# Side-chain chemistry of a minibinder against an Anaerobacillus UPF0738 protein

The site on UPF0738 protein AWH56_015770 from Anaerobacillus posed a mixed chemical problem. Its strands presented hydrophobic side chains among charged ones, bordered by acidic loops and a helical region rich in tyrosine and asparagine. A binder had to cover the nonpolar surface while accommodating the polar groups around it.

Target sequence: MAHKIEVTKLAVDEREVNVFVDHTELLLHKQIQPEGRMLADSDHIAFVYILDVDDDFIYVSFPEAVWKNLNKVLSDSLPIFLNVNEEIRVPLIQFQEELQYFISNIEENSNYGESMVQAVSKAFTFTR

Starting sequence of the 86-residue helical minibinder: SLSLEEQLEQLREEHPEDFDEIKALLEEALEEAREAAEAAGEPLSVMTMMYFMLKAYKEYKKKKADNPEALDVFRQAQRIMLAMMQ

The two are predicted to dock like this:
């Protein structure tokens, strides 16, 4: 069984990106392993990063609203961290590689649907 | 640029020793996802497909922990096959 949590804010500076989410209580006192895996959720126009949390999975959804800040992650190859609380940050390994794969693949592939293709093209055009 | 089918065939040609087993595991995971969606009375979602594919990966990783190339083939096949289901 997997739970989805949603990114509410990306704090970007010259050195790193910090990701904040809506239901951090699901992550507290848990062993969190970033999977280095992403999926494209065309139904919600989002990219989803996978966390292995104890014996289950938690899906971290990056909705279209935050994609502007994801361009900076790609262009500057910034390390990106999920902030659980003031003491715990989880590196989202392979994030840039996974995101770049989907941006390239979605622009060339009609399987994702017109809405997803248009949203990706609008948000990430300078990455061509 | 290659279609998704062509990308999958290229992966098979480049990694013939591992690909057939990996594809069978991913097809089984997709079957499990379809069965779970049907049992719940819900349409099959990308989240459900990914859930079962990730479970299959974890089992394959236990078997192939000393073979990072095989694990990478699994990840590539997974991405291609999931995209084909979209």
């Amino acid at each position: 069984m997997a739970h989805k949590i949603e990114v509410t804010k990306l704090a970007v500076d010259e050195r790193e990106v910090n990701v904040f989410v809506d239901h951090t209580e699901l992550l507290l006192h848990k062993q969190i392993q970033p999977e280095g895996r992403m999926l494209a959720d065309s139904d919600h126009i989002a990219f989803v990063y996978i966390l292995d949390v104890d014996d289950d999975f938690i899906y971290v959804s990056f909705p279209e609203a935050v994609w502007k800040n994801l361009n900076k992650v790609l262009s500057d190859s910034l390390p990106i961290f999920l902030n659980v609380n003031e003491e715990i940050r989880v590196p989202l390994i392979q994030f840039q590689e996974e995101l770049q794969y989907f941006i390239s693949n979605i622009e060339e592939n009609s399987n994702y649907g017109e809405s997803m293709v248009q949203a990706v093209s609008k948000a990430f055009t300078f990455t061509r | 640029s290659l279609s998704l089918e062509e990308q999958l065939e290229q992966l098979r040609e480049e990694h013939p020793e591992d690909f057939d087993e990996i594809k069978a595991l991913l097809e089984e995971a997709l079957e499990e996802a379809r069965e779970a969606a049907e049992a719940a009375g819900e349409p099959l979602s990308v989240m459900t497909m990914m859930y079962f594919m990730l479970k299959a990966y974890k089992e394959y990783k236990k078997k192939k922990a000393d073979n990072p190339e095989a694990l990478d083939v699994f990840r590539q096949a997974q991405r291609i096959m999931l995209a084909m289901m979209q």

All structures and binding effects were computed, and experiments might show otherwise. Each candidate was compared with the parent sequence, meaning the best design up to that point.

## Helix 3 and the target's strands

With Y57V+I80M in place, the binder was predicted to hold the target more loosely. Binder Tyr57 had rested against target Arg37, which the shorter valine hardly reached, and Met80 lost the isoleucine's faint contact with target Tyr101. Either mutation could have been responsible, and neither was kept.

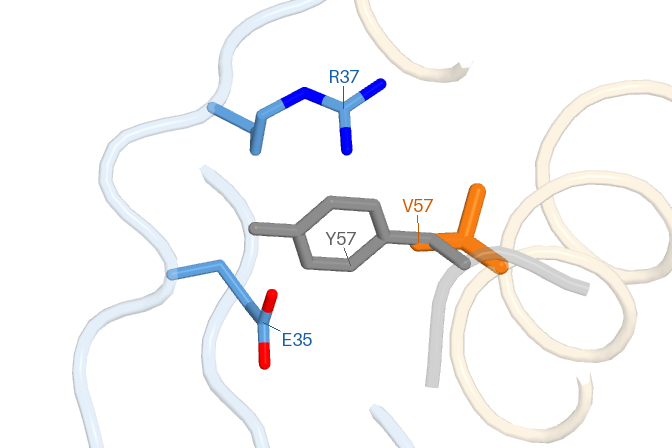
Y57V near target Glu35 and Arg37, with the old side chain in gray, the new one in orange and target residues in blue. Only one of the repeated predictions is pictured each time, with dashes for its possible hydrogen bonds; the text counts only contacts that most of the models share.

M47K+Y51F, placed in the parent sequence, shifted predicted binding unfavorably. Binder Met47 had lain against target Leu39, Val48 and Tyr59, and binder Tyr51 against target Met1 and Phe57. Both replacements only grazed the target, and two backbone hydrogen bonds to its Tyr59 disappeared. A charged lysine plausibly suited this nonpolar patch poorly, although its effect was not isolated.

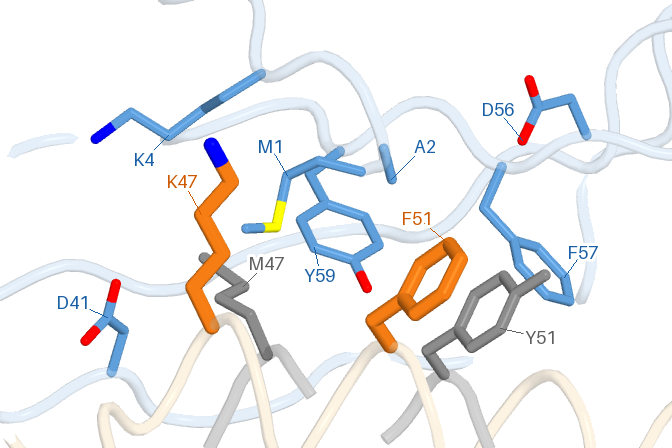
M47K+Y51F with target Met1, Lys4, Phe57 and Tyr59.

Carrying L54I, the binder was impaired in modelled binding. Isoleucine kept the leucine's contacts with target Arg37, Ile50 and Phe57 and added Glu35, but binder Met47 and Tyr51 lost their backbone hydrogen bonds to target Tyr59. Branching close to the backbone may have altered how the helix sat on the strands.

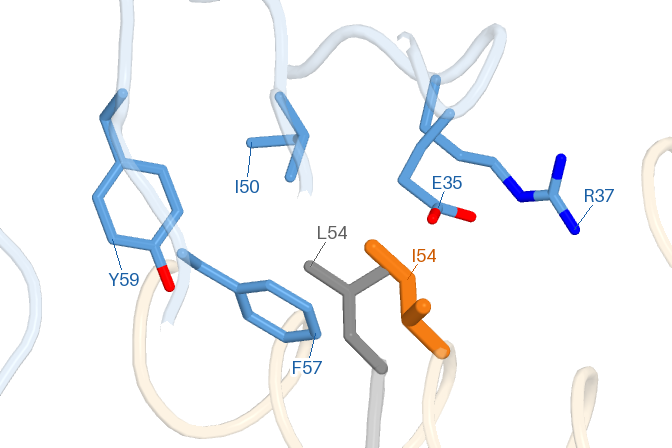
L54I among target Glu35, Arg37, Ile50, Phe57 and Tyr59.

## The charged rim and the asparagine patch

The interface of Q78Y+R79D was predicted to be far worse than that of the parent sequence. Binder Gln78 had hydrogen-bonded to target Arg37, while binder Arg79 had paired with target Glu98 and leaned on Tyr101. The candidate could not be placed reliably, so its contacts were unknown, but repulsion between the new aspartate and target Glu98 was a plausible cause.

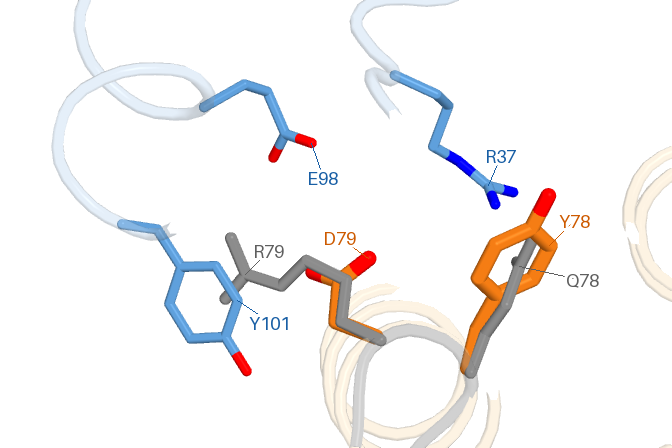
Q78Y+R79D laid onto the parent's pose, with target Arg37, Glu98 and Tyr101.

The expected effect of L4V+L54R was much weaker binding. Binder Val4 only brushed target Asn109, where leucine had packed. Binder Arg54 formed salt bridges with target Glu35 and Asp52 but gave up Arg37 and Ile50, and both backbone hydrogen bonds to target Tyr59 were lost. The new charge pairs apparently could not make up for these losses.

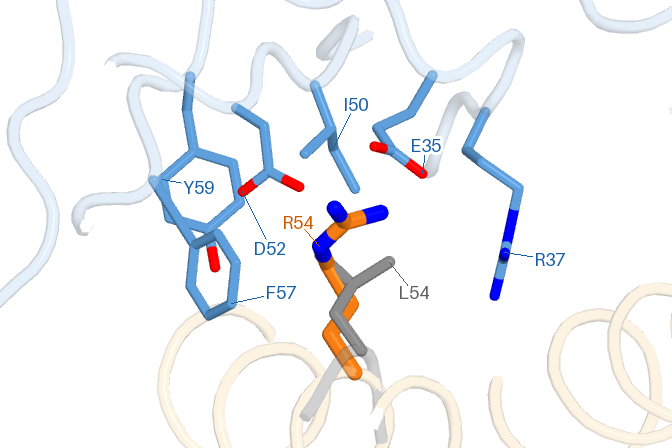
L54R with target Glu35, Arg37, Ile50, Asp52 and Phe57.

Against the target, the L4N+R75F form was predicted to perform better, and it became the parent sequence. Binder Asn4 replaced packing against target Asn109 with a hydrogen bond. Binder Arg75 had bonded to the backbone of target Gly36 but sat close to the like-charged Arg37. Phenylalanine gave up that bond and still covered the target arginine, probably relieving repulsion.

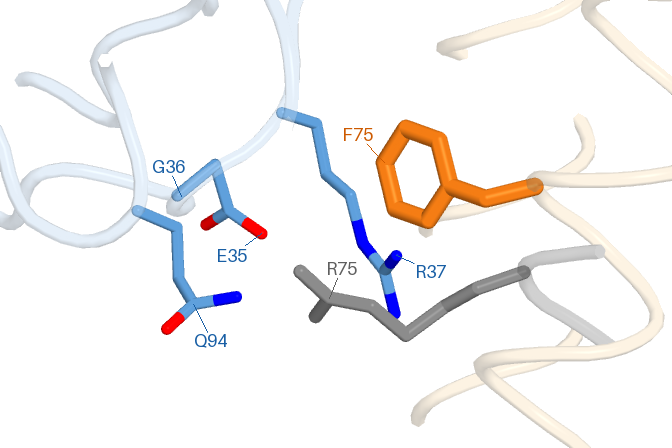
R75F beside target Glu35, Gly36 and Arg37.

Once A83G was introduced, the modelled binder held the target more tightly, and the mutation was carried forward. Binder Ala83 had pressed against target Tyr112, whereas glycine scarcely met Asn111 or Tyr112. Binder Gln86 meanwhile gained packing against target Ser42. Removing the methyl group may have let the end of helix 4 settle more comfortably.

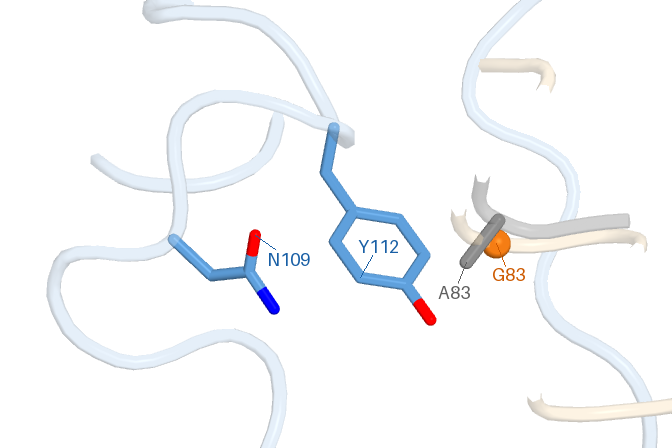
A83G near target Asn109 and Tyr112.

N4L, placed in the new parent sequence, left predicted binding about where it was, so Asn4 stayed. Leucine exchanged the hydrogen bond to target Asn109 for packing against Asn109, Asn111 and Tyr112. The two arrangements appeared equivalent, which suggested that R75F had supplied most of the gain from L4N+R75F.

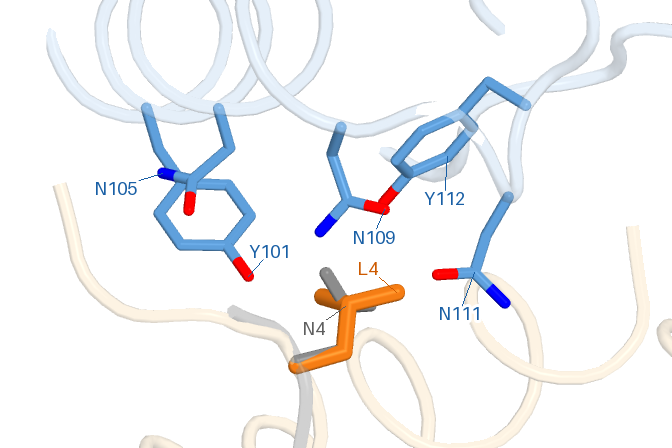
N4L with target Asn105, Asn109, Asn111 and Tyr112.

## The hydrophobic center and its flanks

With K58Y+M84H, the binder was impaired in computed binding. Binder Lys58 had hydrogen-bonded to the backbone of target Asp55 and lain along Asp55 and Phe57, whereas tyrosine made only glancing contact with Asp56. Binder position 84 stayed marginal to target Asn111 with either residue. Loss of the lysine at this acidic loop seemed the likelier cause.

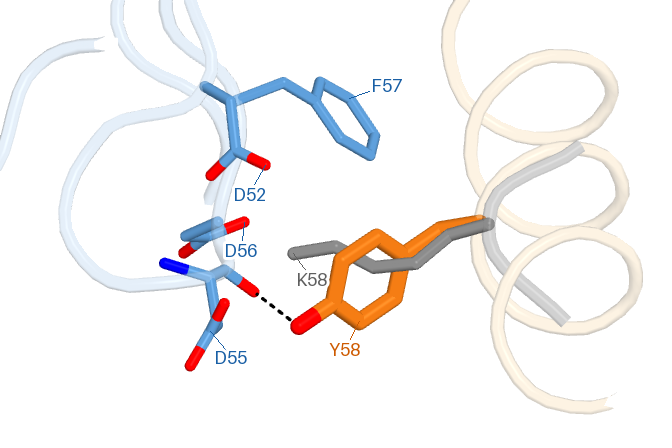
K58Y near target Asp52, Asp55, Asp56 and Phe57.

For R79L, the predicted interface was far worse than the parent's. Leucine preserved packing against target Tyr101 and Phe102 but could not form the salt bridge to Glu98, and binder Gln78 lost contact with target Leu39. This single mutation pointed to the charge pair as a major contribution that nonpolar contact did not replace.

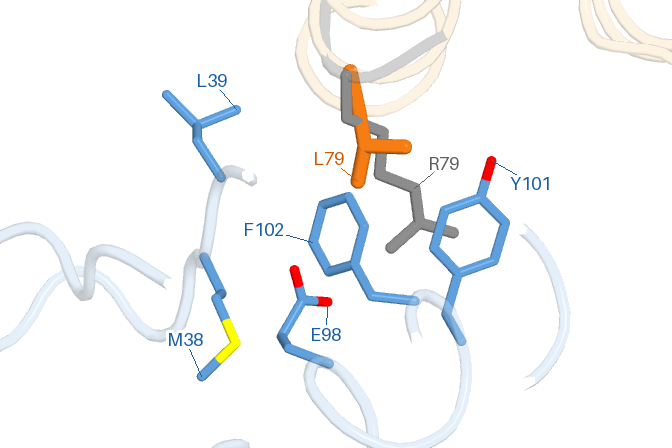
R79L with target Leu39, Glu98, Tyr101 and Phe102.

M47R+L54V was expected to weaken binding. Binder Met47 had by now come to rest on target Lys4 and Tyr59. Arginine gained a salt bridge to target Asp41 but left Tyr59 and brought its positive charge near Lys4. Binder Val54 kept target Phe57 and Tyr59 while losing Leu39 and Ile50. Repulsion and thinner packing could both have contributed.

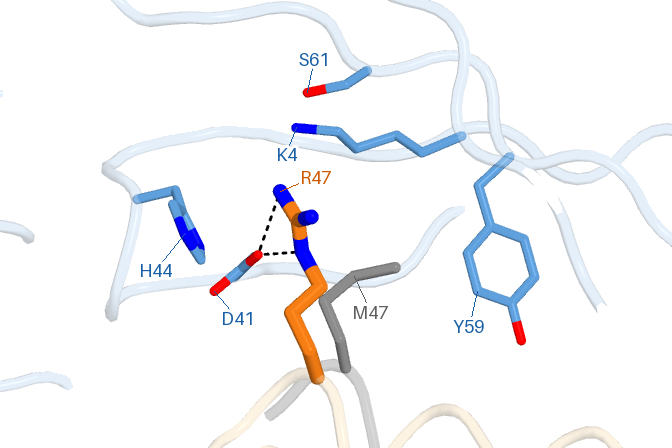
M47R among target Lys4, Asp41, His44 and Tyr59.

The M50I+Q78L form outperformed the parent sequence in the predictions and replaced it. Binder Ile50 retained the methionine's contacts with target Leu39 and Tyr59, though not Val48. Binder Leu78 lay against target Leu39, as glutamine had. A more nonpolar cover for that target leucine was a reasonable explanation, but the mutations were not tested separately.

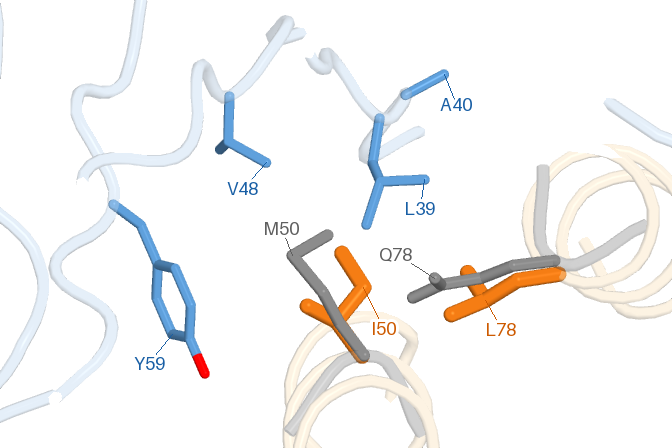
M50I+Q78L with target Leu39, Ala40, Val48 and Tyr59.

## The serine-bearing loop and the helical edge

With Q86T installed, the binder was predicted to bind more loosely. Its terminal Gln86 had hydrogen-bonded to the backbone of target Ala40 and Ser42 and to the Ser42 side chain, while resting on Tyr112. Threonine bonded instead to the backbone of target Asn111, and was probably too short to reproduce the glutamine's network.

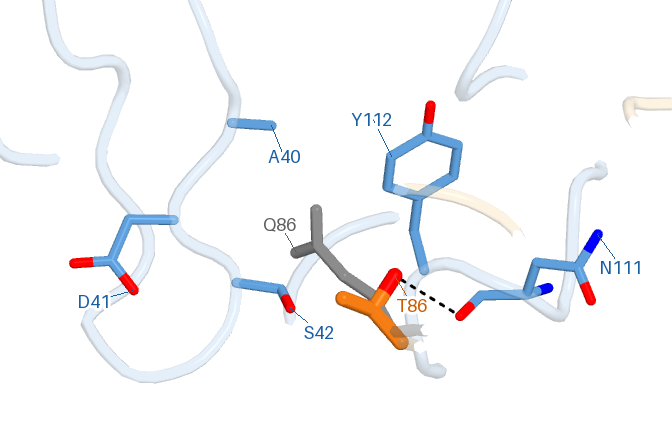
Q86T near target Ala40, Ser42, Asn111 and Tyr112.

Introducing Q7T+I50Q shifted modelled binding sharply for the worse. Binder Gln7 had hydrogen-bonded to target Tyr101 and Asn105, whereas threonine found no lasting partner. Binder Gln50 still touched target Leu39 and Tyr59 but put an amide on a largely nonpolar surface, and binder Val46 lost its hold on target Asp41 and Asp43. Either mutation could have been costly.

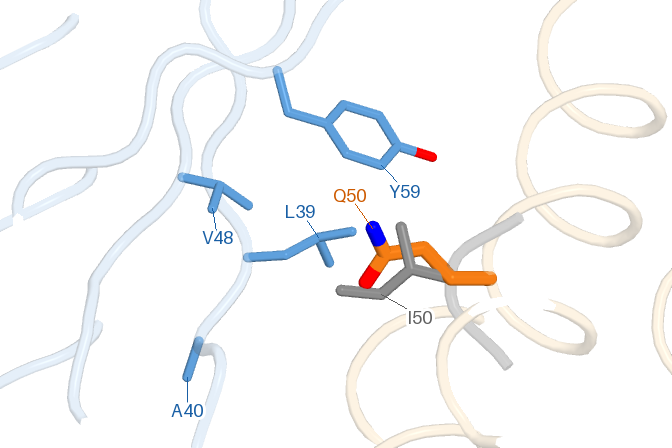
I50Q beside target Leu39, Ala40, Val48 and Tyr59.

Carrying V46S+R79L, the binder was severely impaired in predicted binding. Binder Ser46 added a hydrogen bond to target Asp43 but lost the valine's packing against Asp41. Binder Leu79 again lacked the salt bridge to target Glu98, and binder Gln7 lost its hydrogen bonds. Because R79L alone had caused a large decline, the serine's own effect remained unclear.

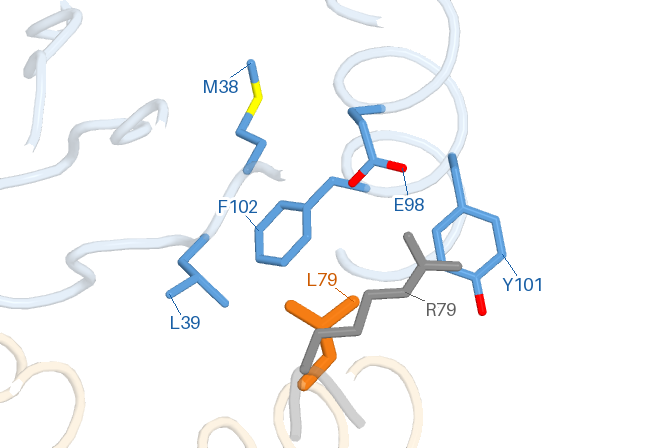
R79L among target Met38, Leu39, Glu98, Tyr101 and Phe102.

The computed interface of N4L+M84L was about equal to the parent's, and neither mutation was kept. Binder Leu4 again spread across target Asn109, Asn111 and Tyr112, with a backbone hydrogen bond to Asn109 in place of the asparagine's bond. Binder Leu84, like methionine, only skimmed target Asn111. Both positions appeared to tolerate these exchanges.

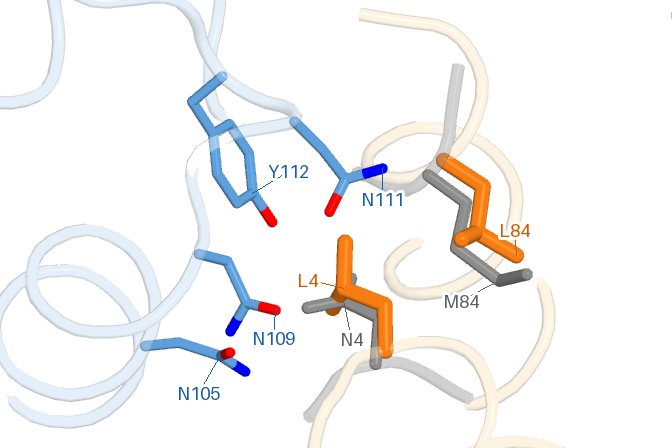
N4L+M84L with target Asn105, Asn109, Asn111 and Tyr112.

The predicted effect of Y51F+G83L was much weaker binding. Binder Phe51 kept the tyrosine's contact with target Met1. Binder Leu83 packed against target Asn111 and Tyr112, which glycine had hardly reached, while binder Gln7 lost its bonds to target Tyr101 and Asn105. Bulk at position 83 may have displaced helix 1, though a cost from Y51F could not be excluded.

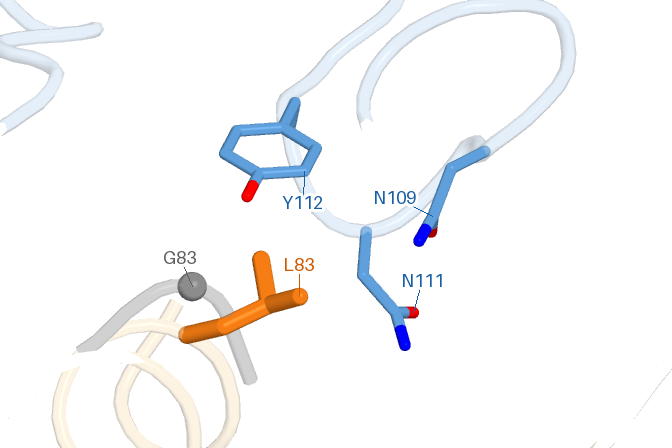
G83L beside target Asn109, Asn111 and Tyr112.

Against the target, the F75V+G83D form was predicted to perform worse than the parent sequence. Binder Val75 kept target Arg37 but lost Leu39. Unlike glycine, binder Asp83 hydrogen-bonded to target Asn105, Asn109, Asn111 and Tyr112, yet binder Gln7 lost target Tyr101. The added bonds seemingly failed to offset reduced packing, crowding at position 83, or both.

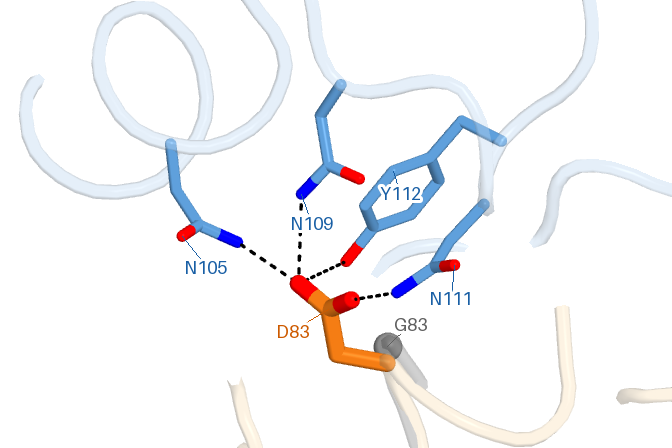
G83D among target Asn105, Asn109, Asn111 and Tyr112.

Once V46F+I80V was introduced, the modelled binder held the target more loosely. Binder Phe46 kept the valine's contacts and added target Leu39, Ala40 and Val48, while position 80 remained at the fringe of target Tyr101. However, binder Met47, Leu54 and Gln86 lost packing against target Asp41, Leu39 and Tyr112, respectively. The ring may have gained its contacts at their expense.

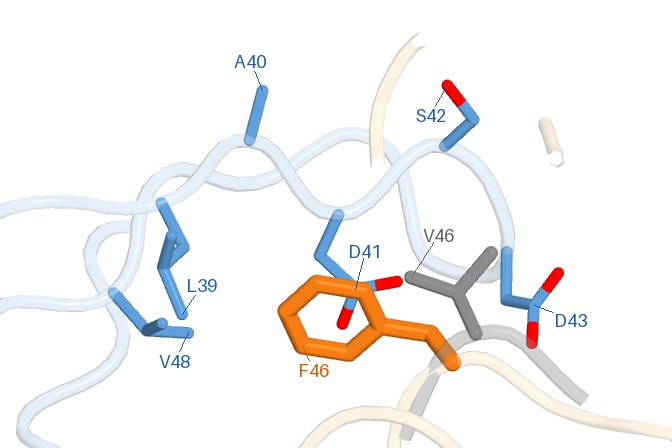
V46F with target Leu39, Ala40, Asp41, Asp43 and Val48.

## The interface as a whole

The best design overall carried L4N+M50I+R75F+Q78L+A83G. It was predicted to bind far better than the starting sequence, with a confidently modelled interface.

Final sequence: SLSNEEQLEQLREEHPEDFDEIKALLEEALEEAREAAEAAGEPLSVMTMIYFMLKAYKEYKKKKADNPEALDVFFQALRIMLGMMQ

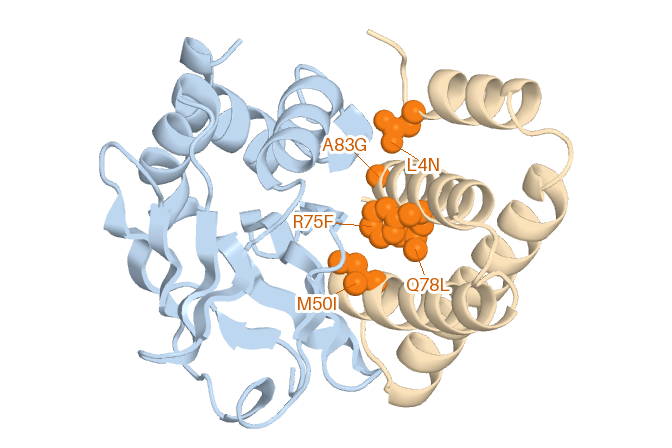
The final complex, with the target in pale blue, the binder in pale orange and side chains that differ from the start as orange spheres.

The predictions favored a nonpolar center over target Leu39, Ile50, Phe57 and Tyr59, supplied by binder Ile50, Leu54, Phe75, Leu78 and Leu82, with Met47 alongside. Leucine was preferred at position 54 even over its isomer, and the uncharged Phe75 appeared to suit target Arg37.

Around that center they favored long polar side chains with specific partners. The clearest were binder Arg79 for target Glu98 and binder Gln86 for target Ala40 and Ser42. Paired mutations gave less direct support to binder Gln7 at target Tyr101 and Asn105, and to binder Lys58 at the acidic loop. Glycine was favored at binder position 83, while position 4 accepted asparagine or leucine.

The predictions disfavored removing the binder's Arg79 or shortening its Gln86. They also went against candidates with positive charge at binder positions 47 or 54, an amide at 50, or added bulk at 46 or 83, although each of these came with a second mutation. Extra salt bridges, hydrogen bonds or packing often brought no predicted gain when existing contacts were lost in exchange.